User: The target is a TfoX N-terminal domain-containing protein from the Terrabacteria group.

Target sequence: MNGDGSALADRVRALLTAHSTREVPMFGGLSFMVDEKMVVSVRPGAELLAHVDPERSPHLVTLPGARPAEMGAGRAMGPGWISVSADVIEDDERLAFWVGEAVEYVGNR

Starting nanobody, numbered sequentially along the chain: AVQLQASGGGFVQPGGSLRLSCAASGFKLRYLSVGWFRQAPGKEREFVSYIYFFDNSPYYEDSVKGRFTISRDNSKNTVYLQMNSLRAEDTATYYCAATLRRSGYDNPERYDYWGQGTQVTVSS

Backbone model:
Amino acid sequence: MNGDGSALADRVRALLTAHSTREVPMFGGLSFMVDEKMVVSVRPGAELLAHVDPERSPHLVTLPGARPAEMGAGRAMGPGWISVSADVIEDDERLAFWVGEAVEYVGNR
Amino acid sequence: AVQLQASGGGFVQPGGSLRLSCAASGFKLRYLSVGWFRQAPGKEREFVSYIYFFDNSPYYEDSVKGRFTISRDNSKNTVYLQMNSLRAEDTATYYCAATLRRSGYDNPERYDYWGQGTQVTVSS
Repeated sequence: MNGDGSALADRVRALLTAHSTREVPMFGGLSFMVDEKMVVSVRPGAELLAHVDPERSPHLVTLPGARPAEMGAGRAMGPGWISVSADVIEDDERLAFWVGEAVEYVGNR
Repeated sequence: AVQLQASGGGFVQPGGSLRLSCAASGFKLRYLSVGWFRQAPGKEREFVSYIYFFDNSPYYEDSVKGRFTISRDNSKNTVYLQMNSLRAEDTATYYCAATLRRSGYDNPERYDYWGQGTQVTVSS
């Protein structure tokens, strides 16, 4: 992971300091695991992949820089998988929002 | 390591005021929501107030609404609890705690960081 992706990973790591996390190089980027569940992944180009509550997806995909996450060839990953553009999460408060939504989902069973 | 410090407690007459502070070191509170809890001897810990980090929406336990005000000053990395019109039943040790979570703010188990308590005593 080079350039903007490394800096984003540092910022995500700082937000998750209170959690027991494991970092796994997966999906062409760095995935952060909390309680053995993926919360966010830092993808190439400093794009953030977030795994959030599927019931909140209809609202969350309307937020600035958010879109349904896709795998290669444009295949949707399904409800609760959201990609957030790098320019939006340059704002620290917006990054914290998305990480918080993912942490919320992992912790709410 | 992240540490929280609650301060500002003391002795006060009924009807008086105190301002509690919750200051953080090791990271910035602009990225964490803060909750205040209190515990009197022999009683369960109870929720007092919460402020959501993203939009500063405040929440209060019914018994303190209109008397207590929670606020945040990101330049000082501190959350405040202004307590007015204090009553004997407000006597307790007050704790602040922090979380990334948006929901369950009245549940102590949802909080990741806890500060040392500060004593508030309201007595005539």

All structures and binding effects here are computed predictions, not experimental measurements.

I need a binder at least as good as the reference, meaning the best design so far. Does a candidate with Tyr52 to Arg, Leu100 to Val and Tyr113 to Val clear that bar?

Expert: No, it is predicted to fall far short. In the reference, binder Tyr113 rests against target Ala18 and hydrogen-bonds to its backbone, while binder Tyr52 and Leu100 only graze the target. A valine side chain cannot make that bond, but the candidate has no reliable pose to show which swap is responsible.

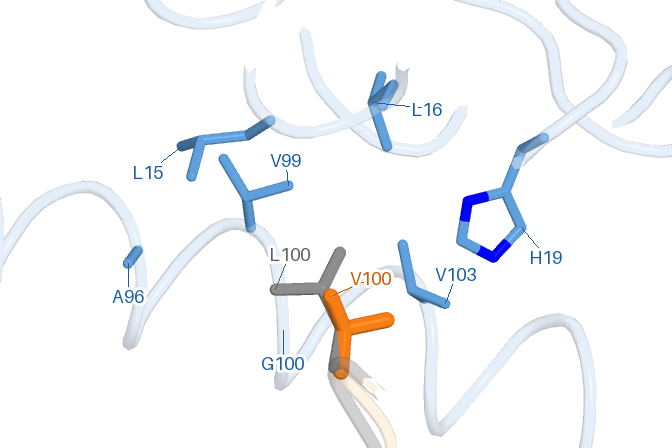
Leu100 to Val, overlaid on the reference pose near target Leu15, His19 and Val99, with the old side chain gray, the new one orange and target residues blue. These views use one predicted model apiece and draw its polar contacts as dashes; the text counts only contacts that most of the models share.

User: If the binder carries Arg102 to Asn and Asp112 to His, does binding get stronger?

Expert: No, it is predicted to weaken. Binder Arg102, in CDR3, forms a salt bridge with target Glu101 despite lying near the positive target Arg56, and binder Asp112 touches target Ala18. Losing the bridge is a plausible cost, though the swaps come together and their new contacts are uncertain.

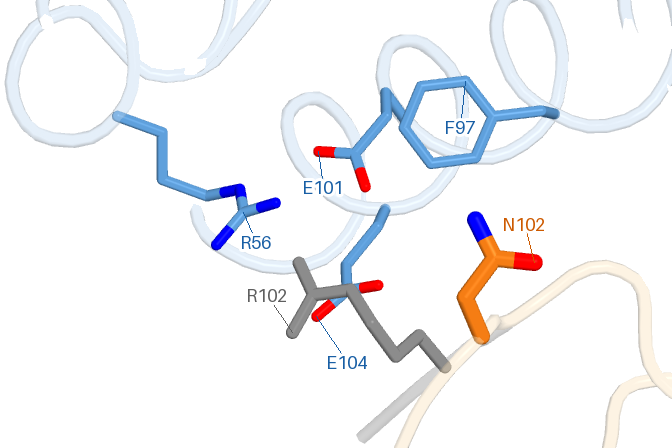
Arg102 to Asn, beside target Arg56, Glu101 and Glu104.

User: With Tyr31 to Leu, Phe53 to Tyr and Arg101 to Ile, would you call the binder stronger or weaker?

Expert: Weaker, by prediction. Binder Tyr31, in CDR1, lies against target Leu15, Asp92 and Ala96 and hydrogen-bonds to that aspartate. Binder Phe53 also meets target Ala96, while binder Arg101 makes only glancing contact. The candidate cannot be placed dependably, so the contacts do not explain the decline.

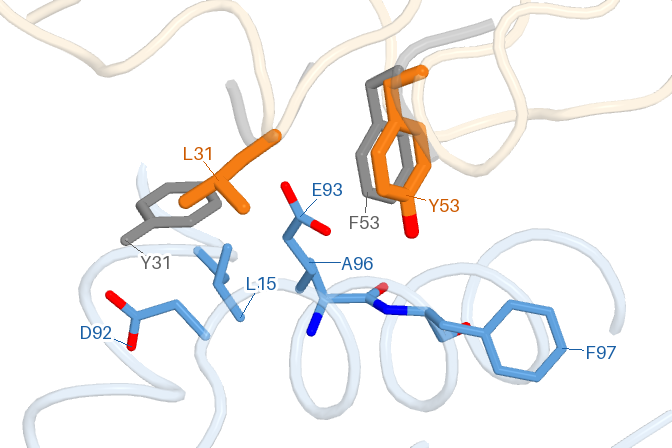
Tyr31 to Leu and Phe53 to Tyr, near target Leu15, Asp92 and Ala96.

User: Can Arg101 to Ser with Tyr113 to Arg be regarded as beneficial for engaging the target?

Expert: No, the pair is predicted to be highly detrimental. It shortens a side chain that skims target Glu104 and replaces the ring against target Ala18 with a flexible, charged chain. Either could hurt, and no trustworthy pose emerges to separate them.

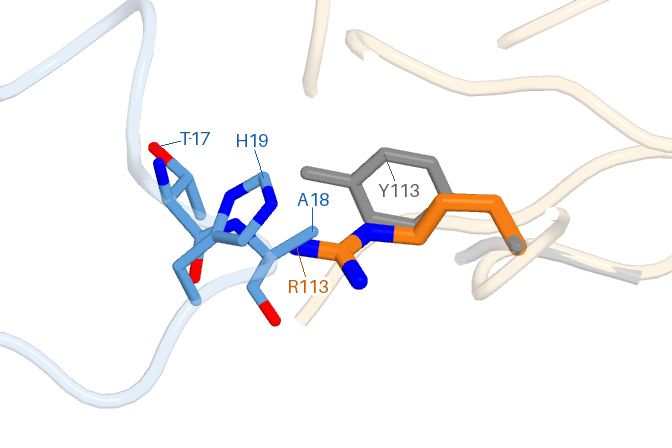
Tyr113 to Arg, overlaid on the reference pose beside target Thr17, Ala18 and His19.

User: If Arg101 to Trp, Asp112 to Glu and Tyr113 to His go in, is the complex more or less stable?

Expert: Less stable, as modelled. Both binder residues touching target Ala18 change, and a bulky ring replaces the positive charge near target Glu104. The new arrangement is unresolved, leaving the cause open.

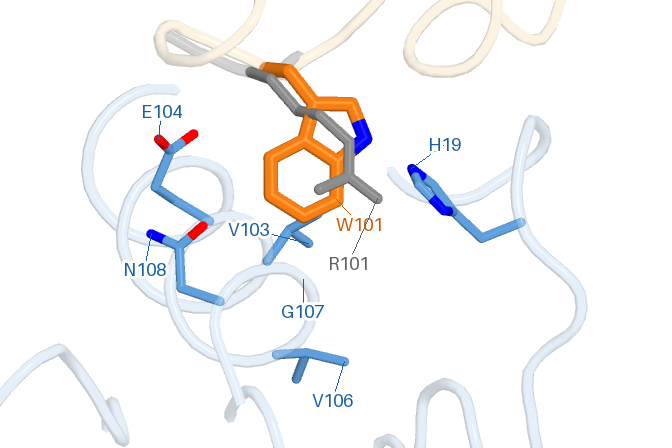
Arg101 to Trp, near target Val103, Glu104 and Gly107.

User: Would Ser103 to Thr with Asp112 to Ile be a step backward?

Expert: No, a predicted step forward, and this candidate becomes the reference. Binder Thr103 keeps serine's backbone and side-chain hydrogen bonds to target Glu104 and, with an extra methyl group, now nestles against it. Binder Ile112 still touches target Ala18, offering a nonpolar partner instead of a charge. Either swap could help.

Elsewhere, binder Arg101 gains a salt bridge to target Glu104. Binder Tyr31 and Phe54 lose contact with target Leu15 and Glu93, respectively, and binder Tyr113 loses its hydrogen bond.

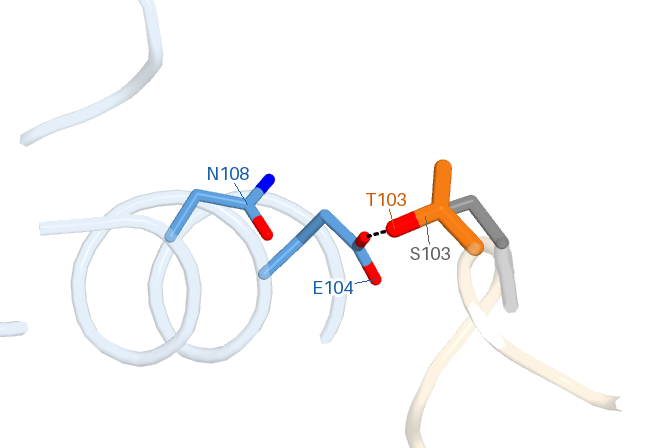
Ser103 to Thr, beside target Glu104 and Asn108.

User: I need to at least match this new reference. Does Thr103 to Lys manage that?

Expert: No, its predicted binding falls far short. Binder Thr103 fits closely against target Glu104, whereas the lysine candidate finds no convincing pose. Although lysine complements glutamate's charge, this position probably needs a short hydrogen-bonding side chain.

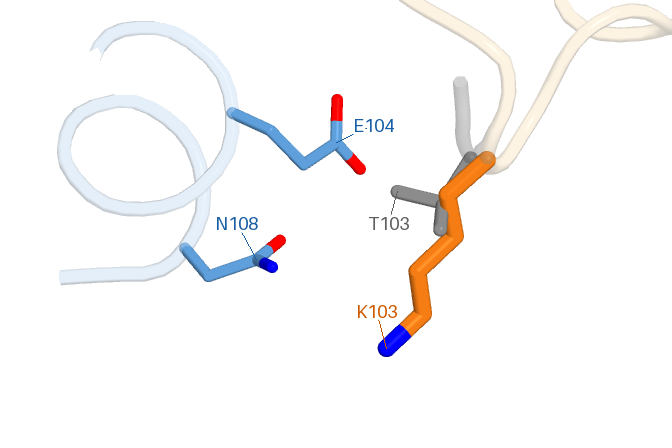
Thr103 to Lys, beside target Glu104 and Asn108.

User: Would Tyr31 to Lys, Phe54 to Val and Tyr113 to Phe strengthen binding?

Expert: No, it is expected to weaken greatly. In the reference, binder Tyr31 hydrogen-bonds to target Asp92, binder Phe54 in CDR2 lies against target Arg94 and Phe97, and binder Tyr113 meets target Ala18. Valine may be too small to replace the CDR2 ring, but the new contacts are uncertain and no swap is isolated.

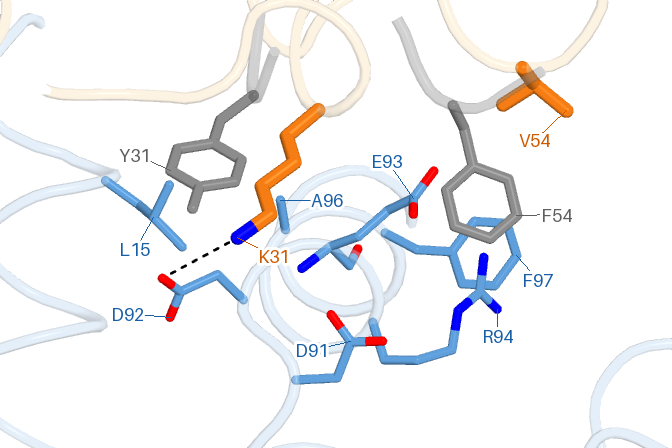
Tyr31 to Lys and Phe54 to Val, near target Asp92, Arg94 and Phe97.

User: Does Arg101 to Asn alone make a stronger or weaker binder?

Expert: Much weaker, according to the prediction. Binder Arg101 now runs along target Glu104 and Gly107, forming a salt bridge with the former and a hydrogen bond with target Asn108. The candidate has no dependable pose, but asparagine presumably lacks the reach and charge to do the same.

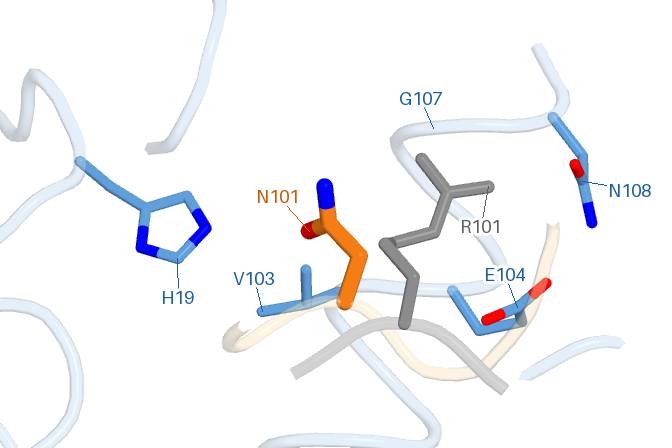
Arg101 to Asn, overlaid on the reference pose near target Glu104, Gly107 and Asn108.

User: Are Tyr31 to His, Tyr52 to Thr and Tyr113 to His beneficial for engagement?

Expert: No, together they are computed to be very detrimental. These binder tyrosines respectively hydrogen-bond to target Asp92, brush target Phe97 and Glu101, and touch target Ala18. Smaller replacements may cover less surface, though no reliable placement confirms that.

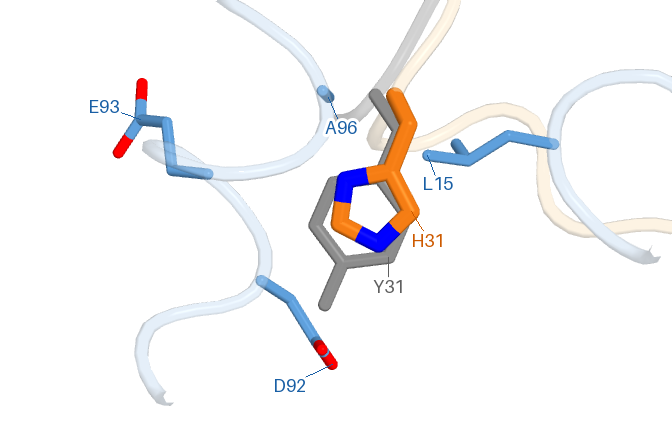
Tyr31 to His, near target Leu15, Asp92 and Glu93.

User: With Arg110 to Thr, is the complex more or less stable?

Expert: About equally stable in the model, so the reference keeps Arg110. That arginine only skims target Glu104 and Asn108, and threonine makes no lasting contact, while binder Arg101 picks up target Val103. There seems to be little to lose at this position.

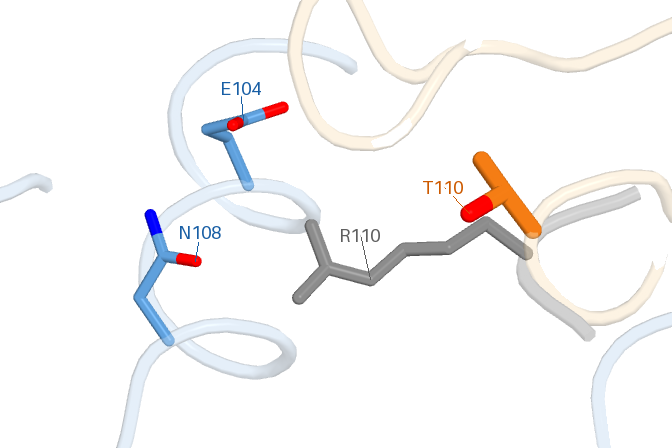
Arg110 to Thr, near target Glu104 and Asn108.

User: Would Arg30 to Tyr, Tyr31 to Asn and Leu100 to Tyr be a step backward?

Expert: Yes, predicted binding worsens sharply. The swaps remove the charge that pairs with target Glu93 and the tyrosine bonded to target Asp92, and they enlarge the side chain against target His19. Lost attraction or crowding could contribute, but the candidate's pose is too uncertain to tell.

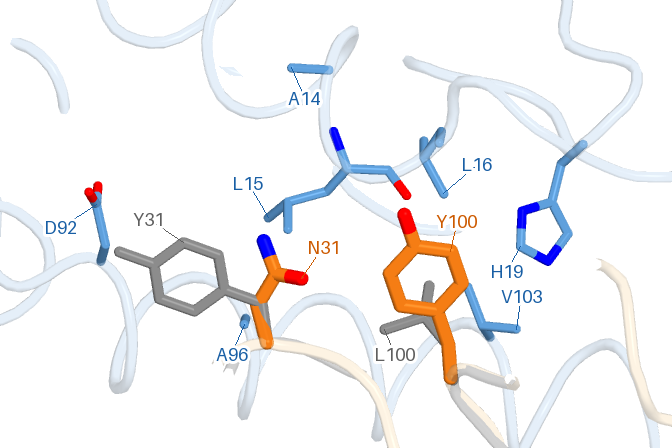
Leu100 to Tyr and Tyr31 to Asn, overlaid on the reference pose near target Leu15, His19 and Asp92.

User: Does a candidate with Leu100 to Phe and Arg101 to Tyr at least equal the reference?

Expert: No, it is predicted to fall far below it. Tyrosine cannot reproduce binder Arg101's salt bridge to target Glu104, and phenylalanine may fit less well than leucine beside target His19. Both are inferences, since no credible bound arrangement emerges.

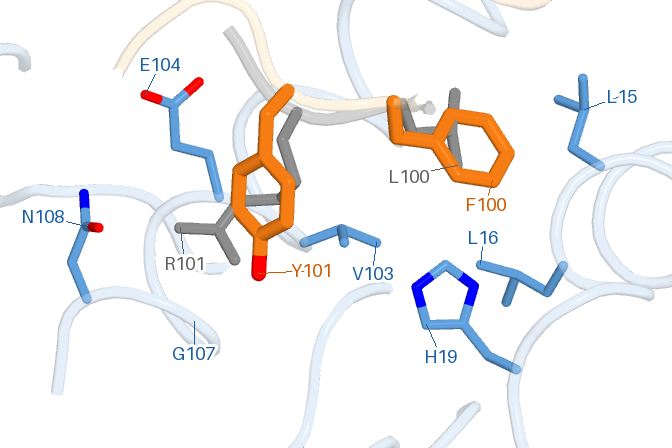
Leu100 to Phe and Arg101 to Tyr, near target His19, Glu104 and Asn108.

User: If the binder carries Tyr31 to Asn and Leu32 to Phe, does binding get stronger?

Expert: Yes, it is predicted to strengthen, and both swaps enter the reference. Binder Leu32 has no steady partner, whereas Phe32 reaches the nonpolar target Leu15. Binder Asn31 touches target Ala96, giving up tyrosine's contacts with target Asp92 and Glu93.

Nearby, binder Lys28 gains a salt bridge to target Asp92, and binder Phe54 takes over packing against target Glu93 from binder Arg30. The new hydrophobic contact is a plausible contributor, though the pair shares the credit.

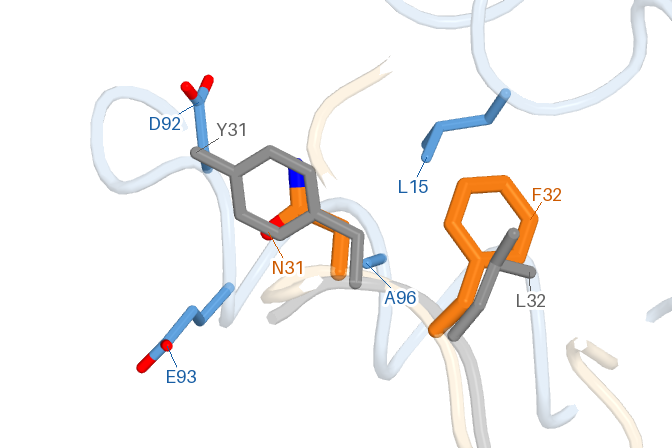
Tyr31 to Asn and Leu32 to Phe, near target Leu15, Asp92 and Ala96.

User: With Asn31 to Leu, Pro58 to Thr and Ile112 to Ala, is the binder stronger or weaker?

Expert: Stronger, as computed, and all three carry forward. Binder Leu31 keeps asparagine's contact with target Ala96 and adds target Leu15, Asp92 and Glu93, suggesting that a nonpolar side chain suits this patch. Leucine also appears here in an earlier, lower-ranked candidate, but with different neighbors. Binder position 58 has no steady contact either way, and binder Ala112 scarcely reaches target Ala18 and His19, which isoleucine covers.

Binder Arg30 and Arg110 gain salt bridges to target Asp92 and Glu104, respectively, and binder Leu100 meets target Leu15. However, binder Arg101 loses its salt bridge, its hydrogen bond and its contact with target Gly107, so not every swap necessarily helps.

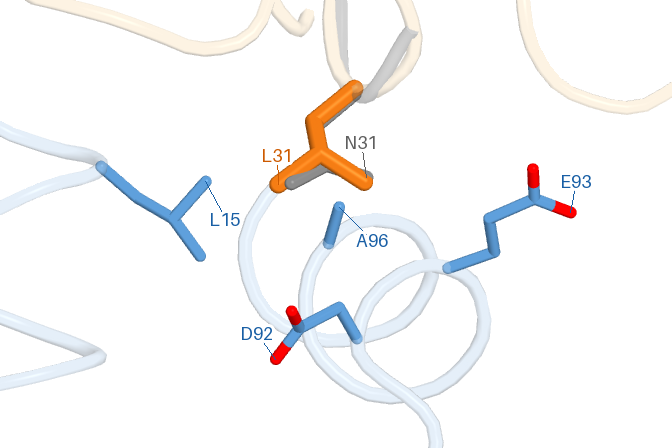
Asn31 to Leu, among target Leu15, Asp92, Glu93 and Ala96.

User: Can Arg102 to Trp with Ala112 to Asp be regarded as beneficial?

Expert: No, the predicted effect is detrimental. Binder Trp102 lies against target Arg56, Glu101 and Glu104 and keeps the backbone hydrogen bond to the last. The like-charge pairing with target Arg56 disappears, but so does the salt bridge to target Glu101. Binder Asp112 meanwhile sets a charge against the nonpolar target Ala18. The added packing apparently does not make up for these changes in charge.

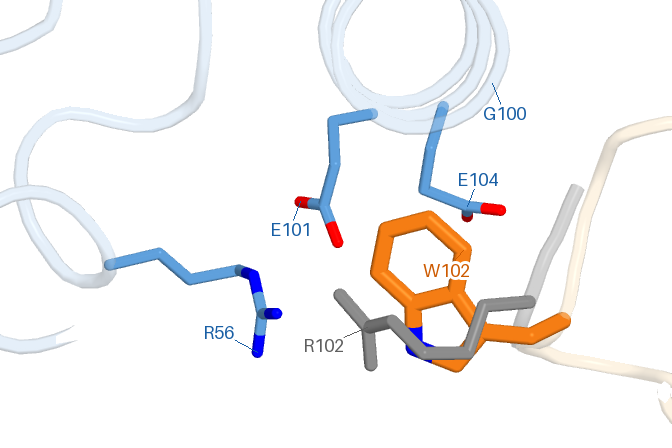
Arg102 to Trp, beside target Arg56, Glu101 and Glu104.

User: If Phe32 to Leu, Phe53 to Asn and Arg101 to Phe go in, is the complex more or less stable?

Expert: Less stable, by prediction. Binder position 32 lets go of target Leu15, and position 53 of target Ala96 and Phe97. The salt bridges from binder Lys28 and Arg30 to target Asp92 also vanish. Binder Phe101 keeps contact with target Val103 and Glu104 and adds target Gly107, but this and scattered gains elsewhere seem insufficient to offset the lost rings and bridges.

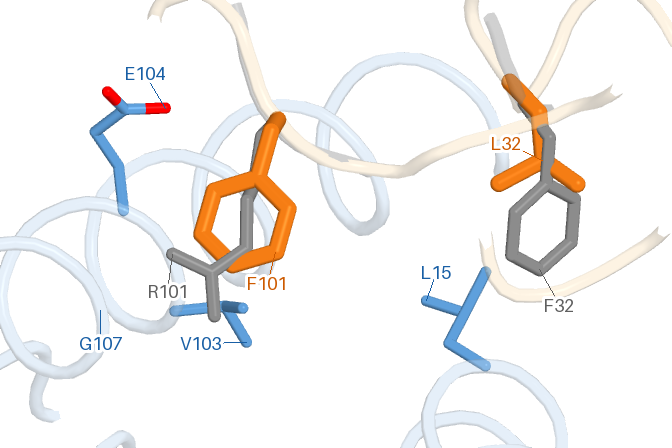
Arg101 to Phe and Phe32 to Leu, near target Leu15, Val103, Glu104 and Gly107.

User: Would Ala112 to Ile be a step backward?

Expert: No, it is a predicted step forward and becomes the reference. Binder Ile112 sits against target Ala18 and His19, which alanine only brushes. Binder Arg101 regains its salt bridge to target Glu104 and hydrogen bond to target Asn108, although binder Leu100 loses target Leu15. This lone swap earns isoleucine the credit, probably because it fills space and steadies CDR3.

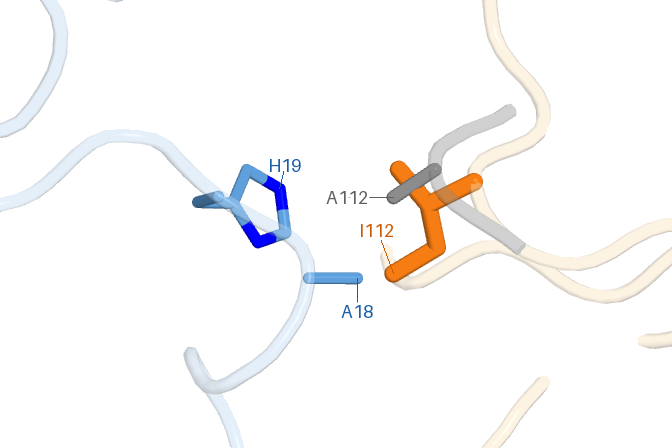
Ala112 to Ile, beside target Ala18 and His19.

User: Which design is best overall?

Expert: This latest reference, which is predicted to bind far better than the start. It carries Tyr31 to Leu, Leu32 to Phe, Pro58 to Thr, Ser103 to Thr and Asp112 to Ile, and its interface is modelled with confidence.

Final sequence: AVQLQASGGGFVQPGGSLRLSCAASGFKLRLFSVGWFRQAPGKEREFVSYIYFFDNSTYYEDSVKGRFTISRDNSKNTVYLQMNSLRAEDTATYYCAATLRRTGYDNPERYIYWGQGTQVTVSS

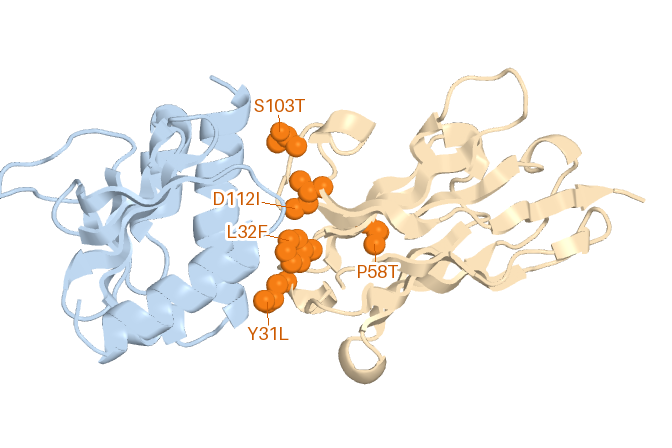
The whole final complex, with the target pale blue, the binder pale orange and side chains that differ from the start as orange spheres.

User: What does this target want from a binder?

Expert: The predictions favor nonpolar packing flanked by positive charges. In CDR1 and CDR2, that means leucine at 31 and phenylalanine at 32, 53 and 54 to cover target Leu15, Ala96 and Phe97, with binder Lys28 and Arg30 facing the acidic target Asp92 and Glu93. These preferences rest on contacts and grouped swaps.

Single swaps give firmer support in CDR3: a long, positive arginine at 101 for target Glu104 and Asn108, a compact, hydrogen-bonding threonine at 103 for the same glutamate, and a hydrophobic isoleucine at 112 for target Ala18 and His19. Grouped swaps also suggest keeping binder Arg102 for target Glu101, and binder Leu100 and Tyr113 against the loop holding target Ala18 and His19. Binder position 110 tolerates threonine.

The predictions disfavor asparagine at binder position 101 and lysine at 103, even beside a glutamate. More tentatively, they argue against aromatic bulk at 100, an acid at 112, and giving up the charge at 102 or the rings at 32, 53, 54 and 113.